User: The target is a copper chaperone from Dysgonomonas: MKEEFKFKTNMDCQHCVARVKPLLDKVDGIDSWSVDLNNPDKVLTVQSSGAKADKVIDTVEQAGFDITQL

The starting antibody Fv, numbered sequentially along each chain, is: VH: EVQLEESGGGLVTPGGSLRLSCAASGYTSSRYRSSWVRQTPEKRLEWVAFITGGGGITSYPDTVKGRFTISRDDAKNTLYLQMSSLQSEDTAMYYCTRRDRSPSFYWGRGTTLTVSS VL: QAVVTQESALTTSPGETVTLTCRSSTGAVTTSNGPNWVQEKPDHLFTGLIGAFNTRQAGVPVRFSGSLIGGKAALTITGAQTEDEAIYFCALRYDVHWVFGGGTKLTVL

Advisor: All structures and outcomes here are computed predictions, not measurements.

User: What does heavy Arg31Thr + Gly55Tyr do?

Advisor: Predicted binding is reduced. In the starting design, heavy Arg31 forms a salt bridge with target Asp54 and a hydrogen bond to target Gln69, while the heavy Gly55 backbone bonds to target Asp58. The variant cannot be placed reliably, and neither replacement can be blamed alone.

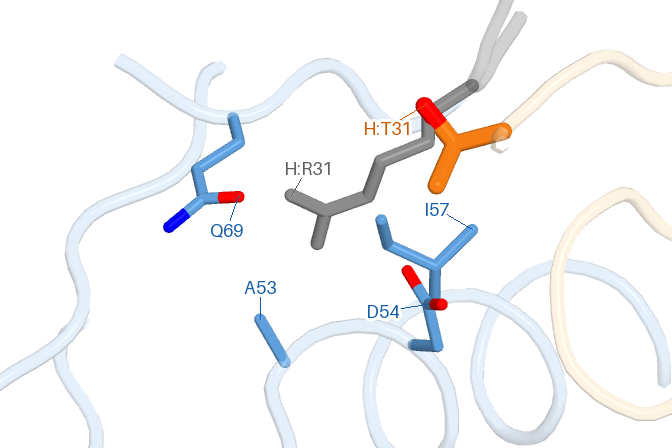
Heavy Arg31Thr near target Asp54 and Gln69, with the old side chain gray, the new one orange and target residues blue. The close-ups each come from a single predicted structure, whose polar contacts are dashed; the discussion ignores those that don't recur across predictions.

User: What about heavy Thr52Lys + Gly53Ala?

Advisor: This is a poorer predicted binder than the start. Heavy Thr52 hydrogen-bonds to target Asp58 and rests against target Glu61, which the heavy Gly53 backbone also engages. Larger side chains may crowd this approach to the helix, though the variant's position is uncertain.

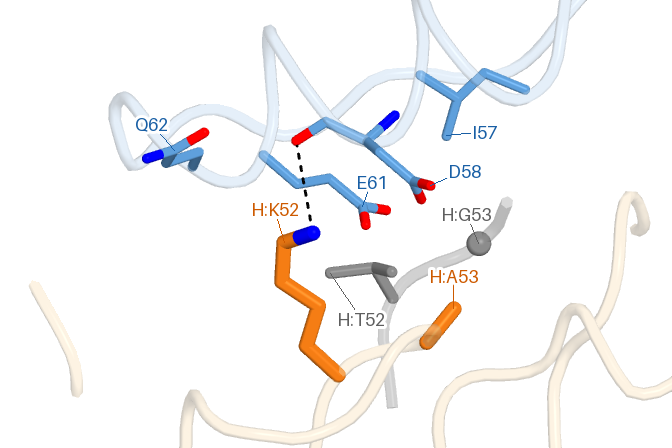
Heavy Thr52Lys + Gly53Ala beside target Asp58 and Glu61.

User: And heavy Arg31Asp?

Advisor: Predicted binding is improved, making this the best design so far. Heavy Asp31 gives up the arginine's bonds and only grazes target Ile57, Thr68 and Gln69. Heavy Arg33 trades its salt bridge with target Asp66 for a bond to the target Ile67 backbone, and light Arg93 loses its bond to target Gly64. These contacts do not readily explain the gain.

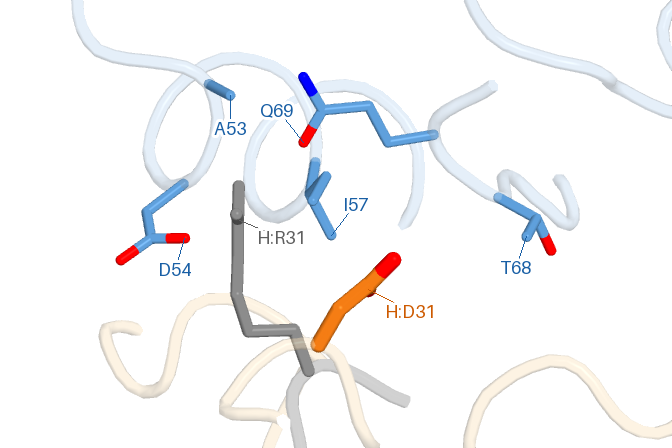
Heavy Arg31Asp near target Asp54, Ile57, Thr68 and Gln69.

User: With that kept, how does heavy Gly56Ser fare?

Advisor: It is predicted to destabilize the complex greatly. The glycine backbone hydrogen-bonds to target Asp58, and with serine no dependable arrangement emerges. This CDR-H2 turn may need glycine's small size or unusual backbone angles.

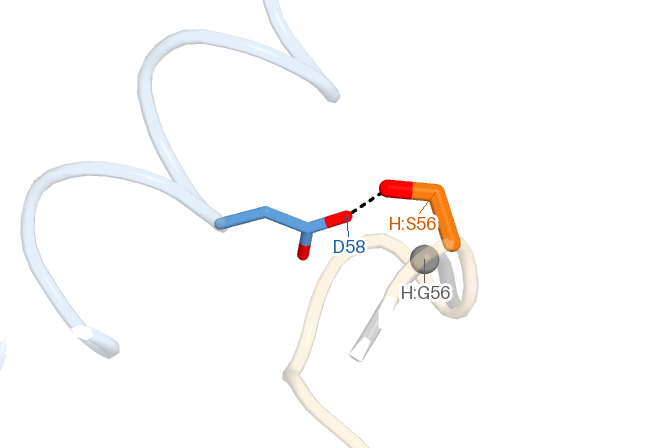
Heavy Gly56Ser beside target Asp58.

User: What happens with heavy Asp31Phe + Gly54Asn?

Advisor: Predicted binding is sharply reduced. Heavy Asp31 has little contact to lose, whereas the heavy Gly54 backbone bonds to target Asp58. Disturbing the turn is a plausible cause, but the replacements come together and their new contacts are uncertain.

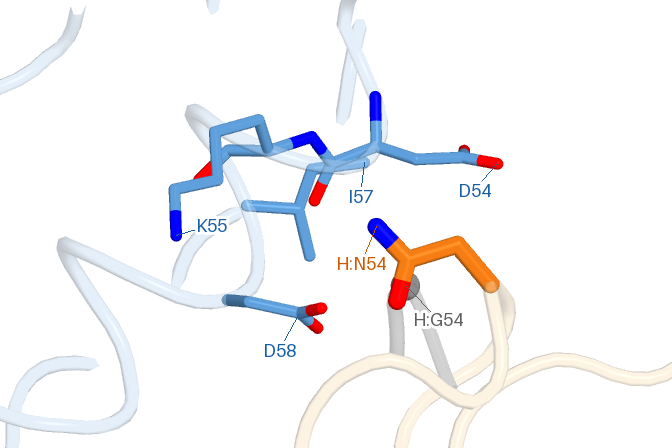
Heavy Gly54Asn, laid onto the earlier design's pose, near target Asp54 and Asp58.

User: How about heavy Arg99Lys?

Advisor: The variant is a poorer predicted binder. Lysine keeps the salt bridge to target Asp66, and heavy Arg33 regains its own. However, heavy Arg33 and Arg101 lose their bonds to the backbone of target Ile67 and Gln69, respectively. Preserving charge seems insufficient to hold that strand.

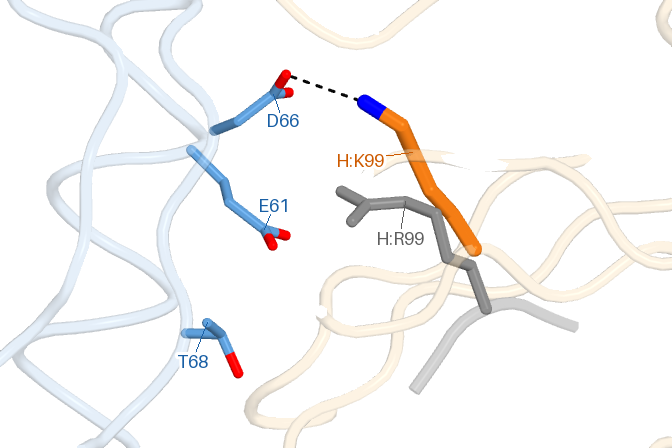
Heavy Arg99Lys near target Glu61, Asp66 and Thr68.

User: And heavy Arg101Gly?

Advisor: Predicted binding is reduced. The arginine lies against target Thr68 and hydrogen-bonds to the target Gln69 backbone. Glycine removes the side chain and may loosen CDR-H3, and the modelled complex becomes uncertain.

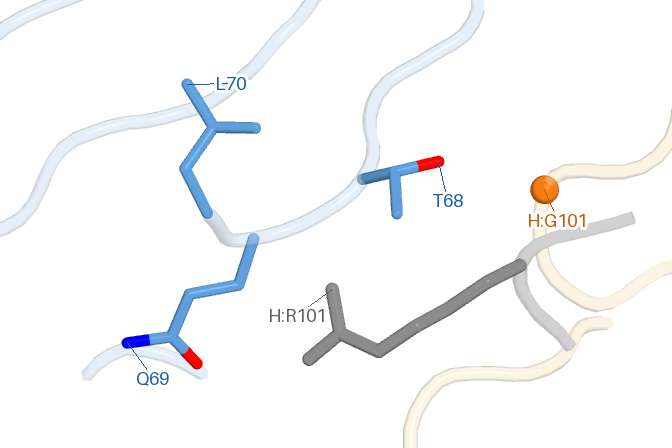
Heavy Arg101Gly beside target Thr68, Gln69 and Leu70.

User: What does heavy Ile57Tyr + light Asp95Gly do?

Advisor: The pair is predicted to stabilize the complex, and both are carried forward. Heavy Ile57 touches target Asp58 and Gln62, while tyrosine rests on Gln62 alone. Light Asp95 gives up a salt bridge with target Arg19, leaving a glycine that just brushes target Gly64. The ring may suit the glutamine, or the light loop may relax, but the contacts do not settle it.

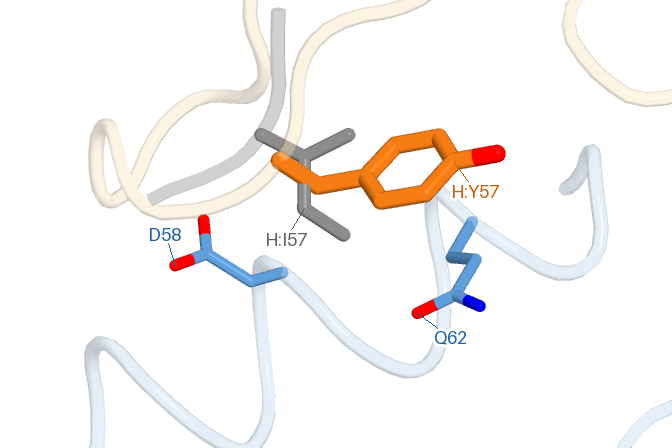
Heavy Ile57Tyr beside target Asp58 and Gln62.

User: What about heavy Gly55Tyr alone?

Advisor: Predicted binding is reduced against the best design so far. Tyrosine keeps the backbone bond to target Asp58 and adds packing against target Asp54, Lys55 and Asp58, while CDR-L1 gains bonds to target Asn10 and Asp12. Yet heavy Arg33, Gly53 and Gly54 lose their bonds to target Ile67, Glu61 and Asp58, respectively. Accommodating the ring apparently costs more than it returns.

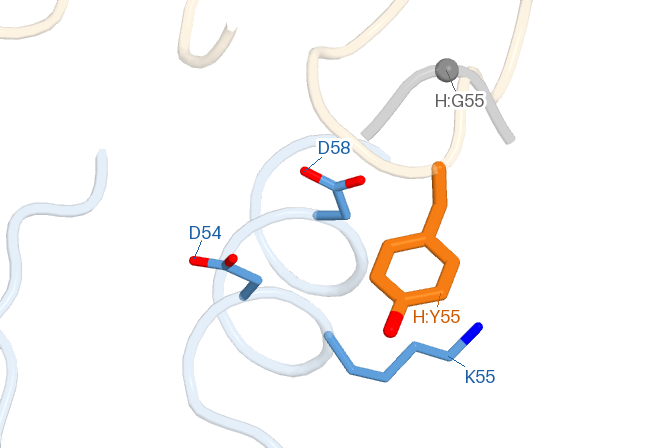
Heavy Gly55Tyr near target Asp54, Lys55 and Asp58, with the old binder laid onto the new pose.

User: How does light Arg93Ser + Gly95Tyr fare?

Advisor: It is a much poorer predicted binder. Light Arg93 sits against target Gly64 and pairs with target Asp66, a salt bridge serine cannot make. Tyrosine also adds bulk where light Gly95 scarcely meets the target. Either could matter, and no trustworthy placement is found.

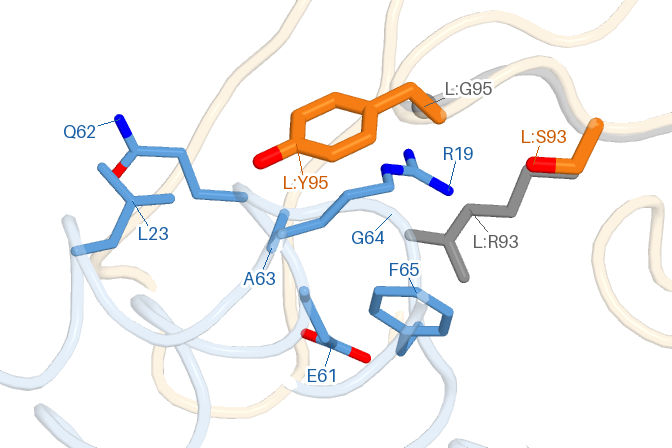
Light Arg93Ser + Gly95Tyr, laid onto the earlier design's pose, near target Arg19, Glu61 and Gly64.

User: And heavy Gly56Lys?

Advisor: Predicted binding is greatly reduced. Lysine might seem a natural partner for target Asp58, which the glycine backbone engages, but the variant has no clear binding mode. Since serine behaves similarly, the position probably needs glycine itself.

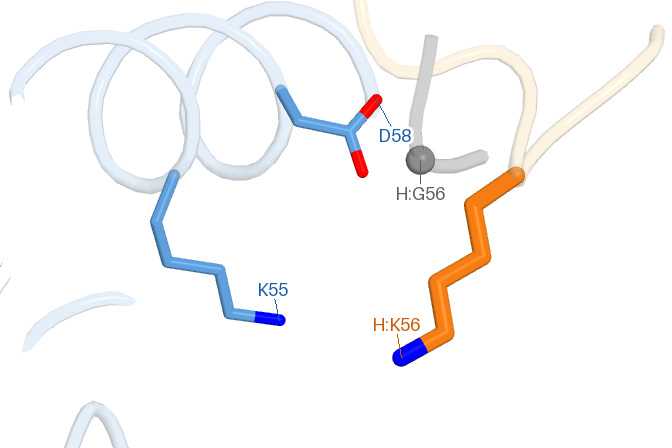
Heavy Gly56Lys near target Lys55 and Asp58.

User: What happens with heavy Gly53Ser + Tyr57Ile?

Advisor: Together they are predicted to destabilize the complex severely. Serine adds a side chain where the backbone bonds to target Glu61, and isoleucine removes the ring lying on target Gln62. The new contacts are unclear. Earlier designs accommodate that isoleucine, so suspicion leans toward serine.

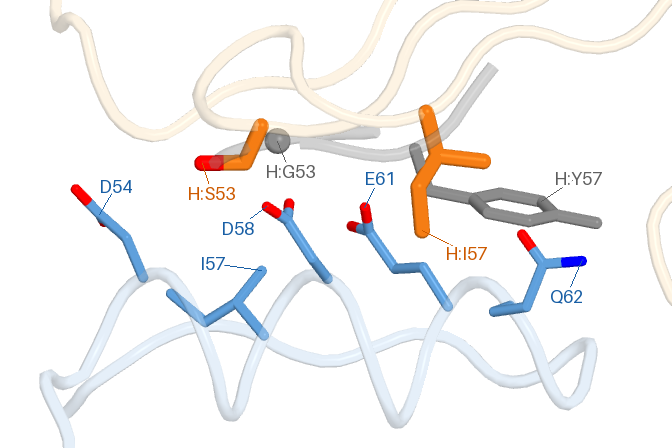
Heavy Gly53Ser + Tyr57Ile near target Asp58, Glu61 and Gln62.

User: How about light Thr31Ile?

Advisor: This is a better predicted binder and becomes the best design so far. Threonine's hydrogen bond to target Asp12 gives way to packing against target Asn10 and Asp12, and the backbones of light Ile31 and Ser32 both bond to that asparagine. The larger nonpolar side chain may seat CDR-L1 more snugly on this loop. Heavy Arg99 also exchanges its salt bridge with target Asp66 for bonds to target Thr68 and the Ile67 backbone.

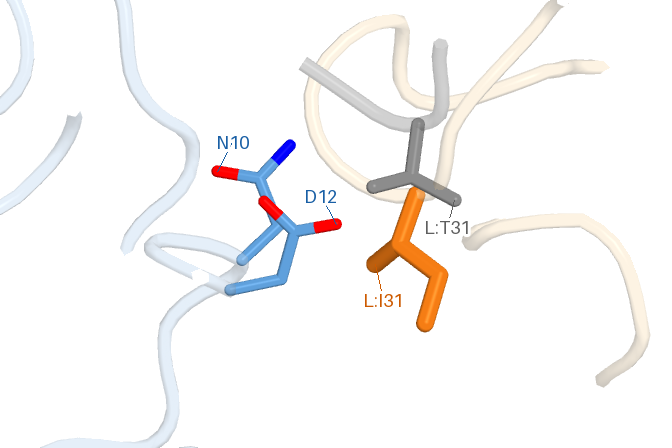
Light Thr31Ile beside target Asn10 and Asp12.

User: What does heavy Gly55Tyr do on this background?

Advisor: Predicted binding is again reduced. The residue keeps its backbone bond and covers target Asp54, Lys55 and Asp58, while heavy Tyr57 and light Thr30 gain contacts. But heavy Arg33, Thr52 and Gly53 lose bonds to target Ile67, Asp58 and Glu61, respectively, suggesting the same unfavorable trade.

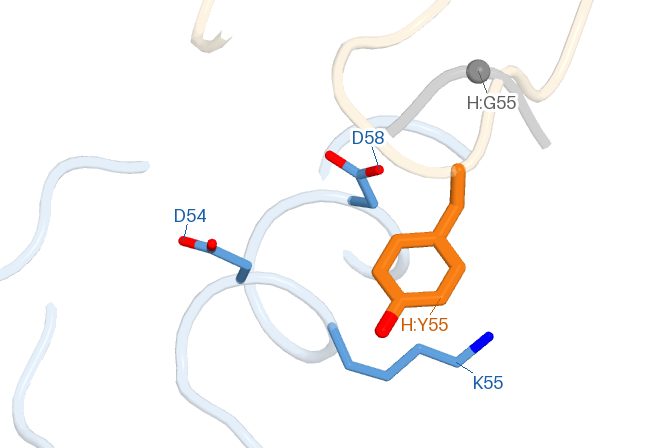
Heavy Gly55Tyr beside target Asp54, Lys55 and Asp58, with the old binder laid onto the new pose.

User: And heavy Asp31Tyr + Gly53Ser?

Advisor: The result is a far poorer predicted binder. Heavy Tyr31 reaches target Asp54, and heavy Ser53 adds a side-chain bond to target Glu61 alongside its backbone bond. Meanwhile, heavy Arg33 and Arg99 switch to salt bridges with target Asp66, abandoning their bonds along target Ile67 and Thr68. Losing that strand may outweigh the local gains.

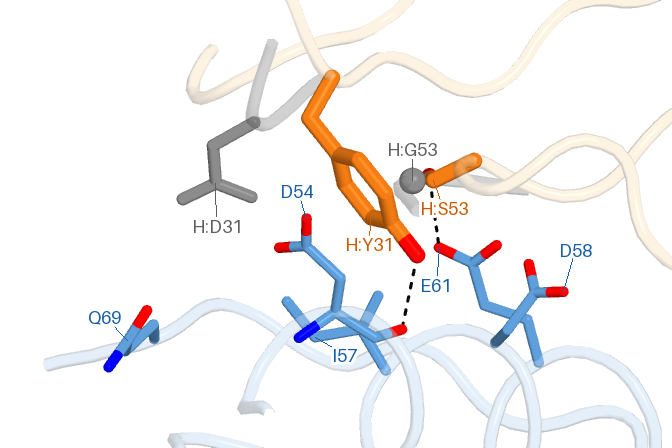
Heavy Asp31Tyr + Gly53Ser near target Asp54, Asp58 and Glu61.

User: What about heavy Gly55Tyr + Pro103Lys?

Advisor: Predicted binding is strongly reduced. The tyrosine packs as before and light Ile31 reaches target Lys42, but heavy Arg33, Gly53 and Gly56 lose hydrogen bonds. Neither proline nor lysine at heavy position 103 touches the target consistently, so the contacts leave the larger drop unexplained.

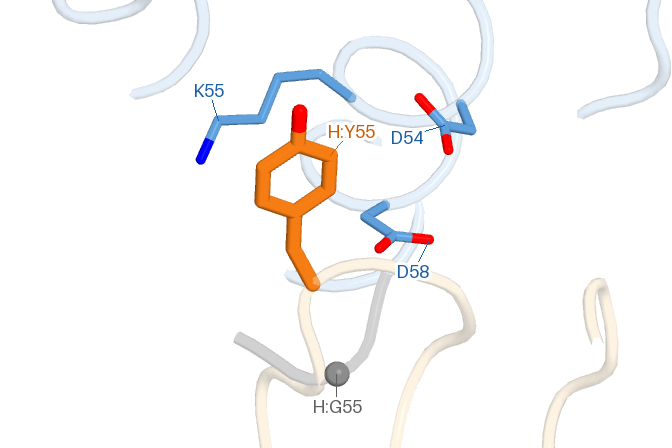
Heavy Gly55Tyr with target Asp54, Lys55 and Asp58, the old binder laid onto the new pose.

User: How does heavy Asp31Tyr + light Val96Thr fare?

Advisor: Predicted binding is improved, and both replacements are kept. Where aspartate makes only glancing contact, heavy Tyr31 lies across target Asp54, Ile57 and Asp58 and hydrogen-bonds to the last. Light Thr96, like valine, merely skims target Glu61, Gln62 and Gly64.

Heavy Arg101 gains a salt bridge with target Asp54, and heavy Arg33 meets target Ile57. Heavy Gly53 shifts its bond from target Glu61 to Asp58, while heavy Thr52 loses its hydrogen bond and its packing against target Glu61. Tyrosine looks the likelier contributor, though no variant isolates it. Its success here also points toward heavy Gly53Ser as the problem in their earlier pairing.

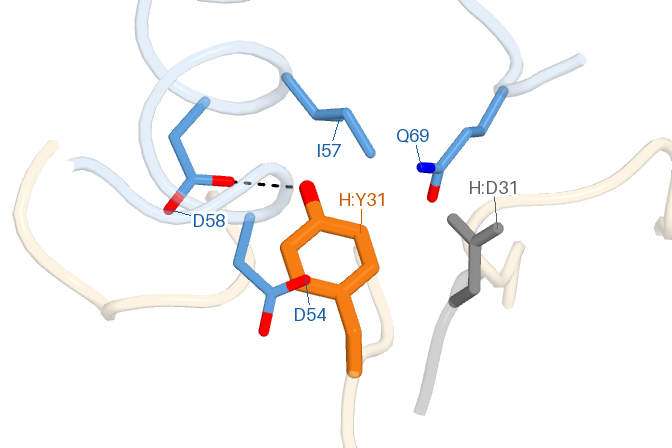
Heavy Asp31Tyr near target Asp54, Ile57, Asp58 and Gln69.

User: Which design is best overall?

Advisor: That last variant, a far better predicted binder than the start. It carries heavy Arg31Tyr + Ile57Tyr and light Thr31Ile + Asp95Gly + Val96Thr: VH: EVQLEESGGGLVTPGGSLRLSCAASGYTSSYYRSSWVRQTPEKRLEWVAFITGGGGYTSYPDTVKGRFTISRDDAKNTLYLQMSSLQSEDTAMYYCTRRDRSPSFYWGRGTTLTVSS VL: QAVVTQESALTTSPGETVTLTCRSSTGAVTISNGPNWVQEKPDHLFTGLIGAFNTRQAGVPVRFSGSLIGGKAALTITGAQTEDEAIYFCALRYGTHWVFGGGTKLTVL

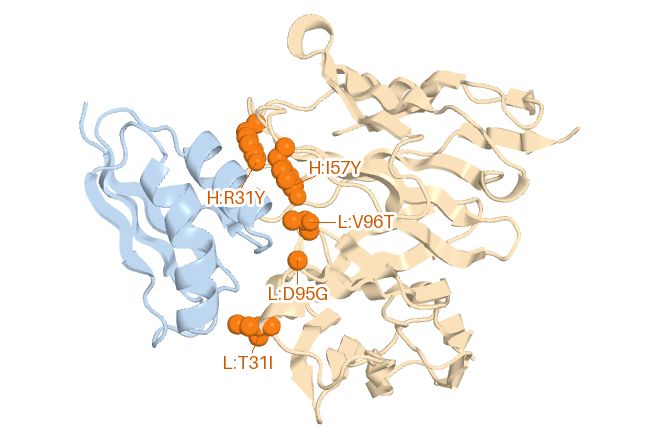
The final complex, with the target pale blue, the binder pale orange and side chains that differ from the start as orange spheres.

User: What does this target want from a binder?

Advisor: Along the acidic target helix, the predictions favor glycines at heavy positions 53 to 56, a turn that offers backbone hydrogen bonds to target Asp58. Tyrosines flank it, heavy Tyr31 over target Asp54, Ile57 and Asp58, and heavy Tyr57 against target Gln62.

They also favor arginines that combine salt bridges with bonds to the target backbone. Heavy Arg33 links target Glu61 and Ile67, heavy Arg101 links target Asp54 and Gln69, and light Arg93 engages target Glu61, Gly64, Phe65 and Asp66. At light position 31, isoleucine is preferred over threonine against target Asn10 and Asp12.

The predictions argue against adding side chains to the glycine turn, removing those arginines, or substituting lysine for heavy Arg99. Extra local contacts tend not to pay when the hydrogen bond to the target Ile67 backbone is lost.